# Fitting a minibinder to a helical face of a bacterial kinase

How do you hold on to a surface where grease and charge lie side by side? Our site is mostly helical, and it mixes valine, leucine and isoleucine with acids, bases and amides. A binder has to cover the nonpolar side chains without stranding the polar ones away from water.

The target is a serine/threonine protein kinase from an Acidiferrobacteraceae bacterium, possibly just one domain of it: MAKDKLNKIERFTGLFDLPGEGFVAQIRNGVDTRLYDRQGLQHLIVKRKKTGEDFEALDNALAQINILVEVGRAVNI

We start from this 84-residue minibinder: SPDENVDYSEVVKTLEDLLEALESGKMSVDEVLDKIIELLESVGKYPPANIAKQYKEARASKKIVIHLIKALIEYMNVLRMADQ

A model of the two together, with the target as the first chain:
């Protein structure tokens, strides 16, 4: 039971501010690791919601990136 | 079931009303943060609700909370667009 859910459960495992790229989120699914920027997260979330697939990790990452980008602009003035 | 039947248009409208209330001074920073937390928890978005709680505890400035609301509006608009 837990093993089967782990194979289909994505996890938001890291957030990186990459020079020249901006914030990217690390999403892991078992041994598979992917990096998504804000636009990639948005695209995937829209797709996943329409197909009924899980998007919780992507959702959490997008919320955090949006806050960091916008609030970071405010602090850096 | 986290965002089943959530009306994201109403969520965005509520955030826009809070932004206006904060910018006009009709609500304090603390009152606005309380409403943001309540709203986000009511639609099951606990990670950003917890960030708002941290901002309240840290006594975040009005300027920072304005930008928090703007970020949340853009985030919620992504979820709203997925429903279209």
């Amino acid at each position: 039971m837990a093993k089967d859910k782990l194979n289909k459960i994505e996890r938001f495992t890291g957030l990186f501010d990459l020079p020249g790229e901006g914030f990217v989120a690390q999403i892991r699914n078992g041994v598979d690791t992917r990096l998504y920027d804000r636009q990639g997260l948005q695209h995937l979330i829209v797709k996943r919601k329409k197909t009924g697939e899980d998007f919780e990790a992507l959702d959490n990452a997008l919320a955090q990136i949006n806050i960091l980008v916008e609030v970071g602009r405010a602090v850096n003035i | 079931s986290p965002d089943e039947n959530v009306d994201y248009s109403e969520v965005v409208k509520t955030l826009e009303d809070l932004l206006e209330a904060l910018e006009s001074g009709k609500m304090s920073v603390d009152e606005v943060l309380d409403k943001i937390i309540e709203l986000l928890e009511s639609v099951g978005k606990y990670p950003p609700a917890n960030i708002a709680k941290q901002y309240k505890e840290a006594r975040a400035s009005k300027k920072i909370v304005i930008h928090l609301i703007k970020a949340l509006i853009e985030y919620m608009n992504v979820l709203r667009m997925a429903d279209q």

Nothing here is measured: the structures and the effects on binding all come from computation. The binder meets the target mainly through helices 3 and 4. Each step edits the template, our leading design at that moment, and is judged against it. Edits always refer to the binder.

## Along helix 4

We begin with P2N+Y75S, and predicted binding is stronger. Position 2, in the opening loop, makes no lasting contact before or after. On helix 4, the tyrosine lies across the target's D59, L62, A63 and N66 and hydrogen-bonds to D59, whereas serine simply hydrogen-bonds to N66. Binder V78 now reaches target I45, and binder D3 and Y8 reach target F55 and K49, although binder P48 leaves target A63. Removing the ring may let the helices settle together, but we cannot separate the two edits. This becomes the template.

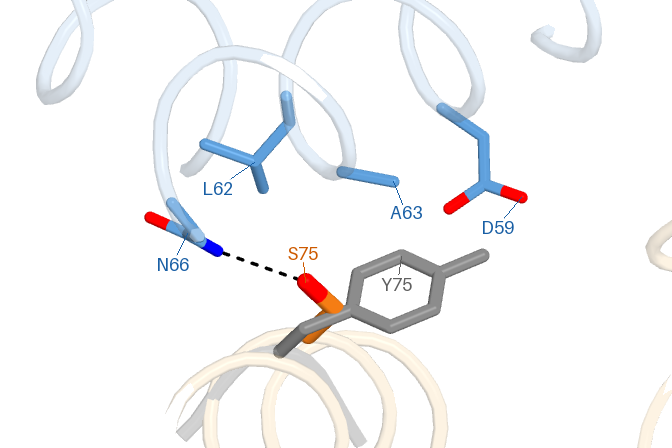
Y75S near target D59, L62, A63 and N66, with the old side chain gray, the new one orange and target residues blue. Here and below, any dashes link polar atoms that lie close in one sampled model; a bond that most other predictions lack is treated as absent in the text.

Step 2 is S75P+V78L+A82S, and predicted affinity is far lower. In the template, S75 bonds to target N66, V78 rests against Q42, I45 and L62, and A82 against V46 and K49. The variant cannot be placed reliably. Proline inside a helix is a natural suspect, though any of the three could contribute.

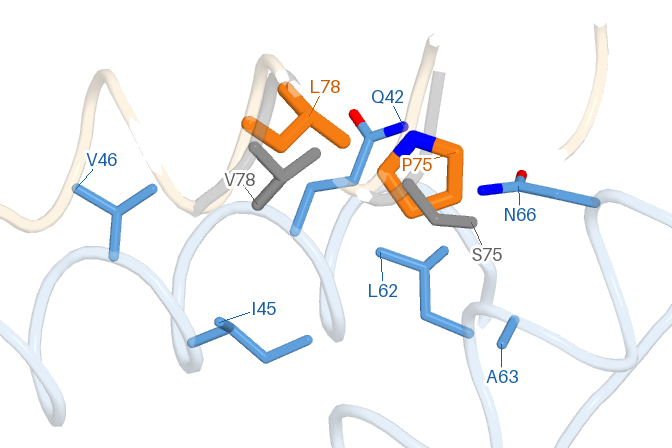
V78L and S75P overlaid on the template's pose, near target Q42, I45, L62 and N66.

Step 3, H67R, is expected to reduce affinity. This helix 4 histidine hydrogen-bonds to both the side chain and the backbone of target E70, and lies against V71 and A74. Arginine keeps those neighbors but trades the hydrogen bonds for a salt bridge, while binder K70 loses touch with target E70. Apparently, opposite charge does not make up for well-placed hydrogen bonds.

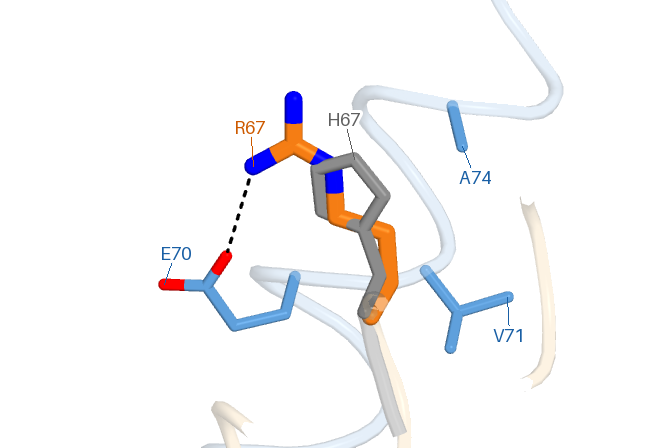
H67R beside target E70, V71 and A74.

With P47R+E74D+A82L in step 4, predicted binding is much weaker, and no dependable arrangement emerges. The template's P47, on helix 3, touches target N60, and its E74, on helix 4, pairs with target R38. Aspartate shortens that reach, and leucine adds bulk near target V46 and K49, but we cannot assign the blame.

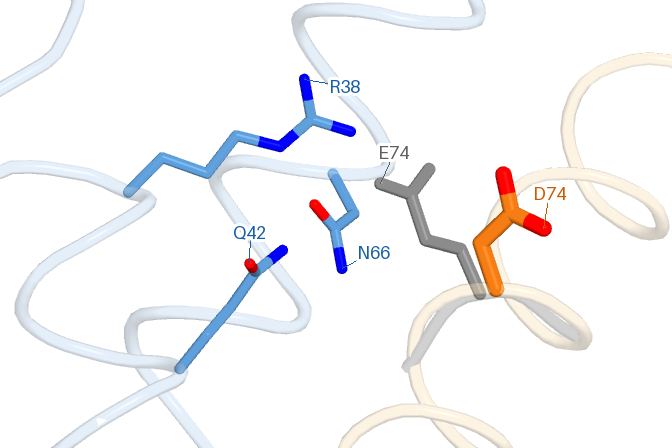
E74D overlaid on the template's pose, near target R38, Q42 and N66.

Step 5 brings E74L+S75R, and predicted affinity drops sharply. The link to target R38 and the hydrogen bond to N66 give way to a different docking, with the leucine on target L68 and the arginine against V71, G72 and V75. Together, these substitutions seem incompatible with the original fit.

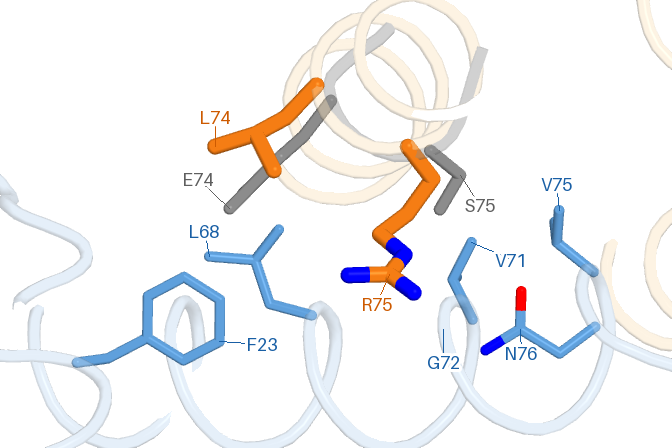
S75R and E74L near target L68, V71, G72 and V75, with the old binder overlaid on the new pose.

At step 6, K70H leaves predicted binding essentially unchanged. The lysine on helix 4 leans against target E70, and histidine only grazes it, so this contact probably contributes little. We keep the lysine.

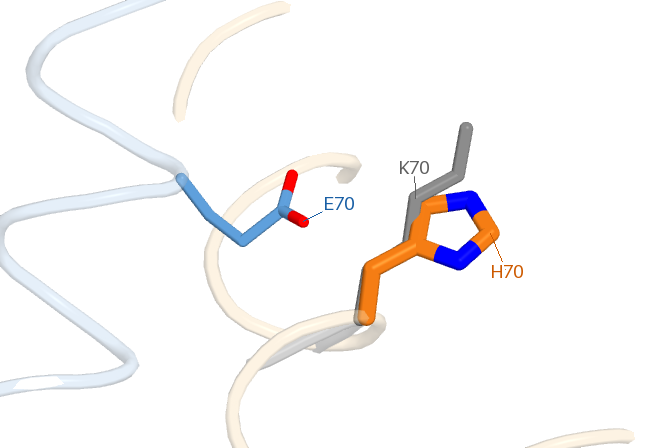
K70H next to target E70.

Step 7, A71G, is expected to enhance affinity. Alanine sits against target N66, I67 and E70, and glycine hardly reaches them. But look at the neighbors: binder Y55 and L72 now meet target I67, and binder S75 meets A63. Glycine usually costs a helix some stability, yet losing the methyl group seems to allow a closer approach. The template takes on G71.

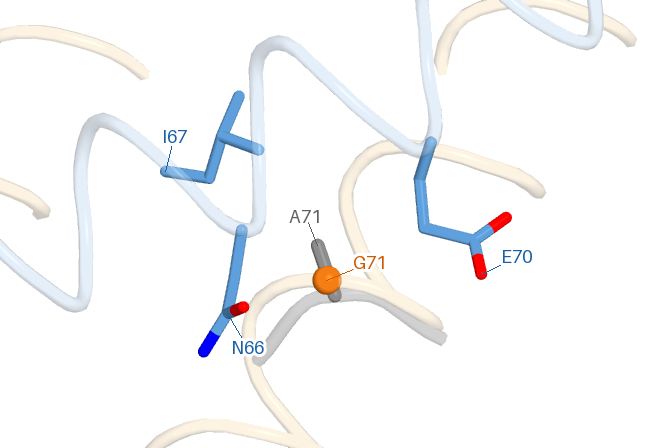
A71G facing target N66, I67 and E70.

Step 8 tries H67R on this new template, and predicted binding is far weaker. Again a salt bridge replaces the hydrogen bonds to target E70. This time binder Y55 also leaves target I67, and binder K63 loses its hold on A74, including a backbone hydrogen bond. The histidine may help position the residues around it.

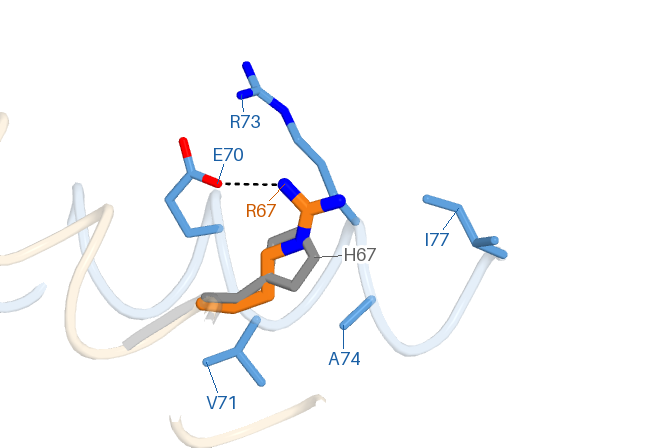
H67R among target E70, V71, R73, A74 and I77.

For P47K+K70G+E74H, step 9, predicted affinity is much lower. The old contacts with target N60, E70 and R38 vanish as the binder docks another way. The lysine lands on target A74, the glycine brushes Q64 and L68, and the histidine bonds to D17 beside F23. These new contacts describe the relocation without telling us which edit causes it.

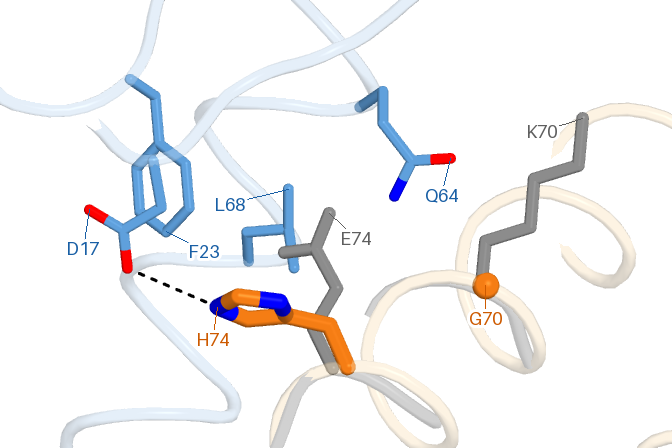
E74H and K70G near target D17, F23, Q64 and L68, with the old binder overlaid on the new pose.

## Helix 2, away from the target

Step 10 is V43I, with no appreciable change in predicted affinity. Neither side chain at this helix 2 position stays in contact with the target, which may be why the extra carbon matters so little. The template retains valine.

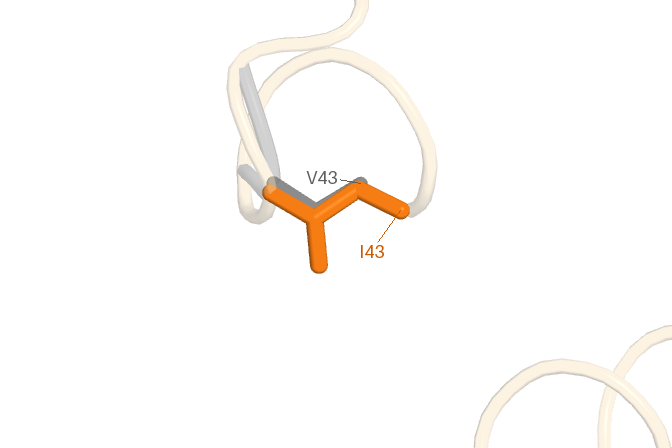
V43I, with no target residue close enough to draw.

## The ends of the contact strip

Step 11, H67I+S75Y+D83E, is expected to reduce affinity greatly, and the complex has no trustworthy model. Isoleucine cannot supply the hydrogen bonds to target E70, and tyrosine restores bulk where serine fits against A63 and N66. Glutamate lengthens the acid that pairs with target K49 at the end of helix 4. Any of these could matter.

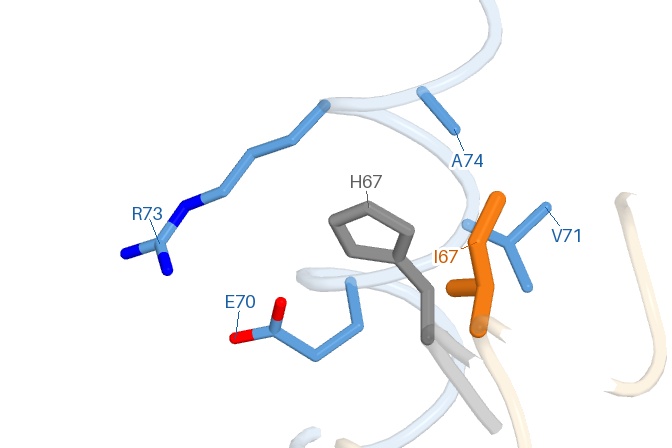
H67I near target E70, V71, R73 and A74.

In step 12 we have H67L+D83E, and predicted binding is again much weaker, with no settled placement. Serine 75 is intact, so this loss needs no tyrosine. Leucine cannot hydrogen-bond to target E70 either, but D83E appears in both variants, and a disturbed salt bridge to K49 remains possible.

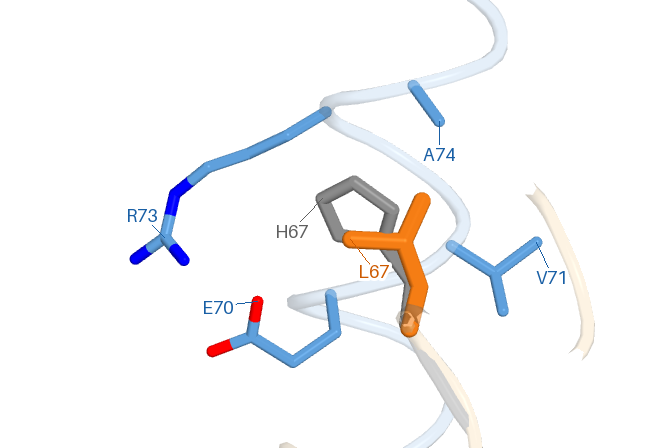
H67L near target E70, V71, R73 and A74.

Predicted affinity falls steeply with step 13, K63Y+L79E+D83V, all on helix 4. In the template, K63 bonds to the backbone of target A74, L79 lies against K49, F55 and D59, and D83 pairs with K49. The variant's position is unresolved. Putting an acid near target D59 and removing the partner of K49 are both plausible costs.

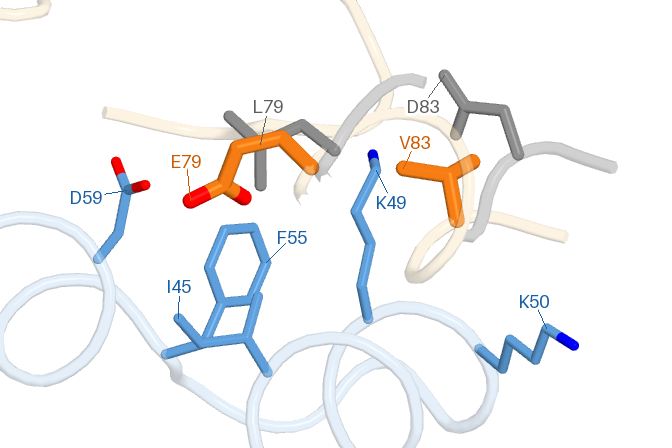
L79E and D83V overlaid on the template's pose, near target K49, F55 and D59.

## Around target K49

Step 14 is a single edit, Y8R, and predicted binding is far weaker. The helix 1 tyrosine only skims target K49, yet with arginine no convincing complex forms in the model. So light a contact hardly explains this. Repulsion from the lysine, or disruption of the binder's own fold, might.

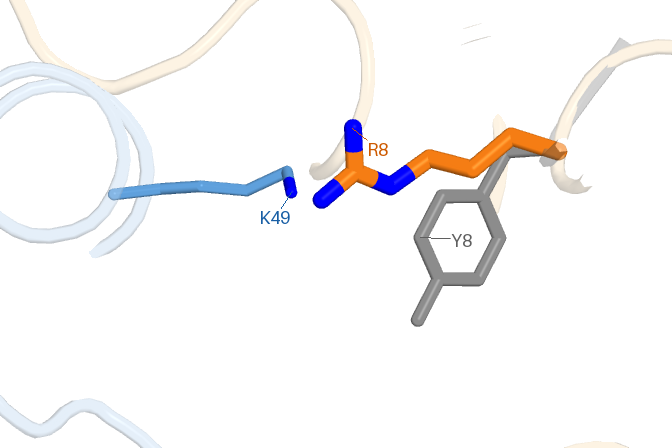
Y8R overlaid on the template's pose, beside target K49.

A82E, step 15, is expected to reduce affinity severely, and it leaves the docking uncertain. Alanine tucks against target V46 and K49. An acid near a lysine sounds attractive, but glutamate would also press a larger, charged group against the valine, which probably outweighs any attraction.

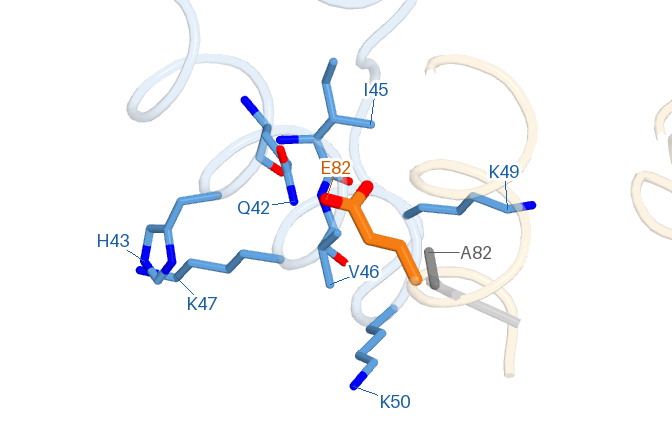
A82E overlaid on the template's pose, near target I45, V46, K49 and K50.

## The middle of the site and its rim

Step 16 tests E74H alone, and predicted affinity holds about level. Glutamate pairs with target R38 but also sits near the like-charged E70. Histidine gives up the salt bridge, stays against N66 and hydrogen-bonds to E70, while binder D3 slips off target F55. Gains and losses may cancel, so this edit is not enough to explain step 9. We keep glutamate.

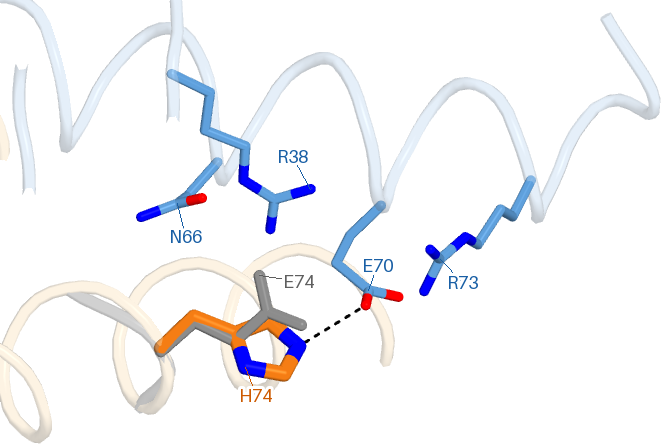
E74H among target R38, N66, E70 and R73.

With E4P+P47N+P48H in step 17, predicted binding is stronger. Loop position 4 stays clear of the target. On helix 3, asparagine preserves the contact with target N60, and histidine lies against D59 and A63, where proline only brushed A63. Binder S75 gains a hydrogen bond to the backbone of target A63, though binder D3 and L79 lose contact with F55 and D59, respectively. The histidine's reach is a plausible benefit, but no edit is isolated. All three enter the template.

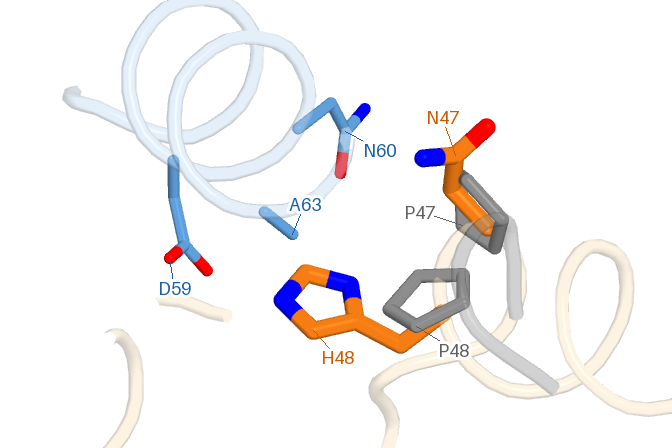
P48H and P47N facing target D59, N60 and A63.

Step 18, H67F+S75N, gives lower predicted affinity. Phenylalanine covers target E70, V71 and A74 and adds R73, but cannot make the histidine's hydrogen bonds. Asparagine bonds to target D59 instead of N66 and the A63 backbone, and binder H48 bonds to D59 too. The new interactions apparently fail to repay the old, though the two edits' shares are unknown.

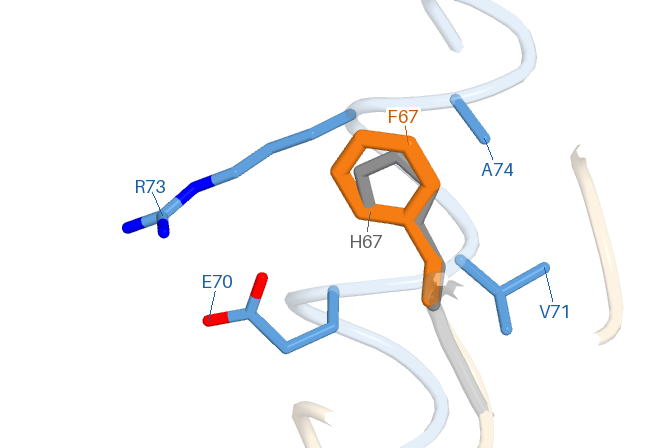
H67F beside target E70, V71, R73 and A74.

Step 19 is A82M, and predicted binding is weaker. Methionine keeps alanine's contacts with target V46 and K49 and extends to I45. Touching more does not help here. Taken with the glutamate result, this suggests limited room at position 82, even for an uncharged side chain.

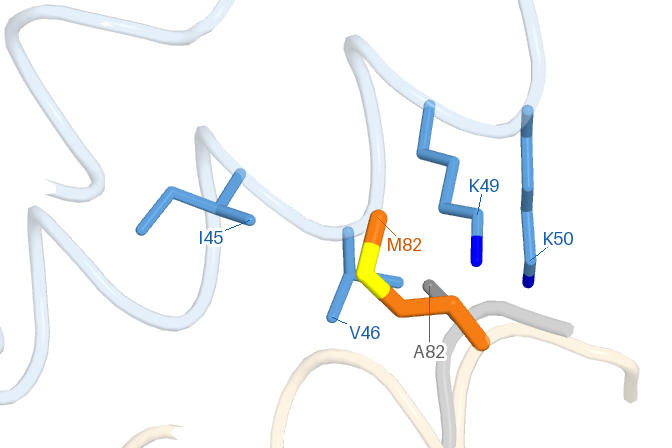
A82M against target I45, V46, K49 and K50.

## What this target wants

The best design overall is the template from step 17, carrying P2N+E4P+P47N+P48H+A71G+Y75S. Its modelled interface is confident, and its predicted binding is far stronger than at the start.

Its sequence is: SNDPNVDYSEVVKTLEDLLEALESGKMSVDEVLDKIIELLESVGKYNHANIAKQYKEARASKKIVIHLIKGLIESMNVLRMADQ

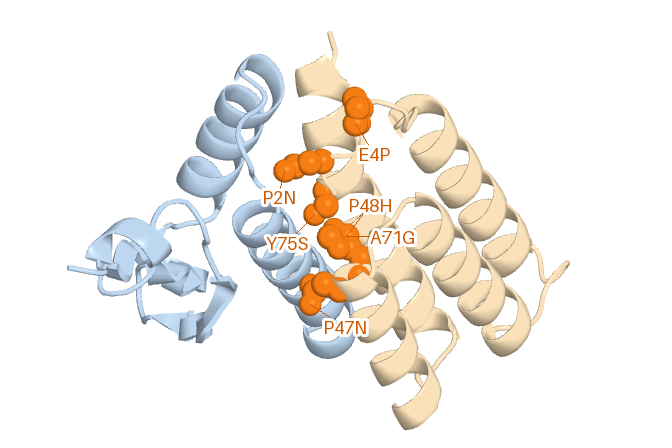
The final complex, with the target pale blue, the binder pale orange and side chains that differ from the start as orange spheres.

The predictions favor small residues where helix 4 comes closest: glycine at 71 opposite target I67, alanine at 82 by V46 and K49, and probably serine at 75, bonding to A63 and N66. Around them, binder I51, Y55, I64, L68 and L72 cover target I67 and V71, while V78 and L79 meet I45, L62 and F55. Most of these nonpolar residues are never varied, so their roles are inferred from the structure.

Among polar positions, the predictions favor histidine at 67, hydrogen-bonded to target E70, and support keeping tyrosine at 8. The best design also has N47 and H48 along target D59, N60 and A63, K63 at the backbone of A74, and salt bridges from K45 to D59 and D83 to K49, though none is tested alone. Positions 70 and 74 each tolerate histidine.

They argue against bulk at 82, and probably at 75, and against adding a charge at 8, 67 or 82, even where an opposite charge lies close by. In these models, the target favors a close fit and well-aimed hydrogen bonds over larger side chains.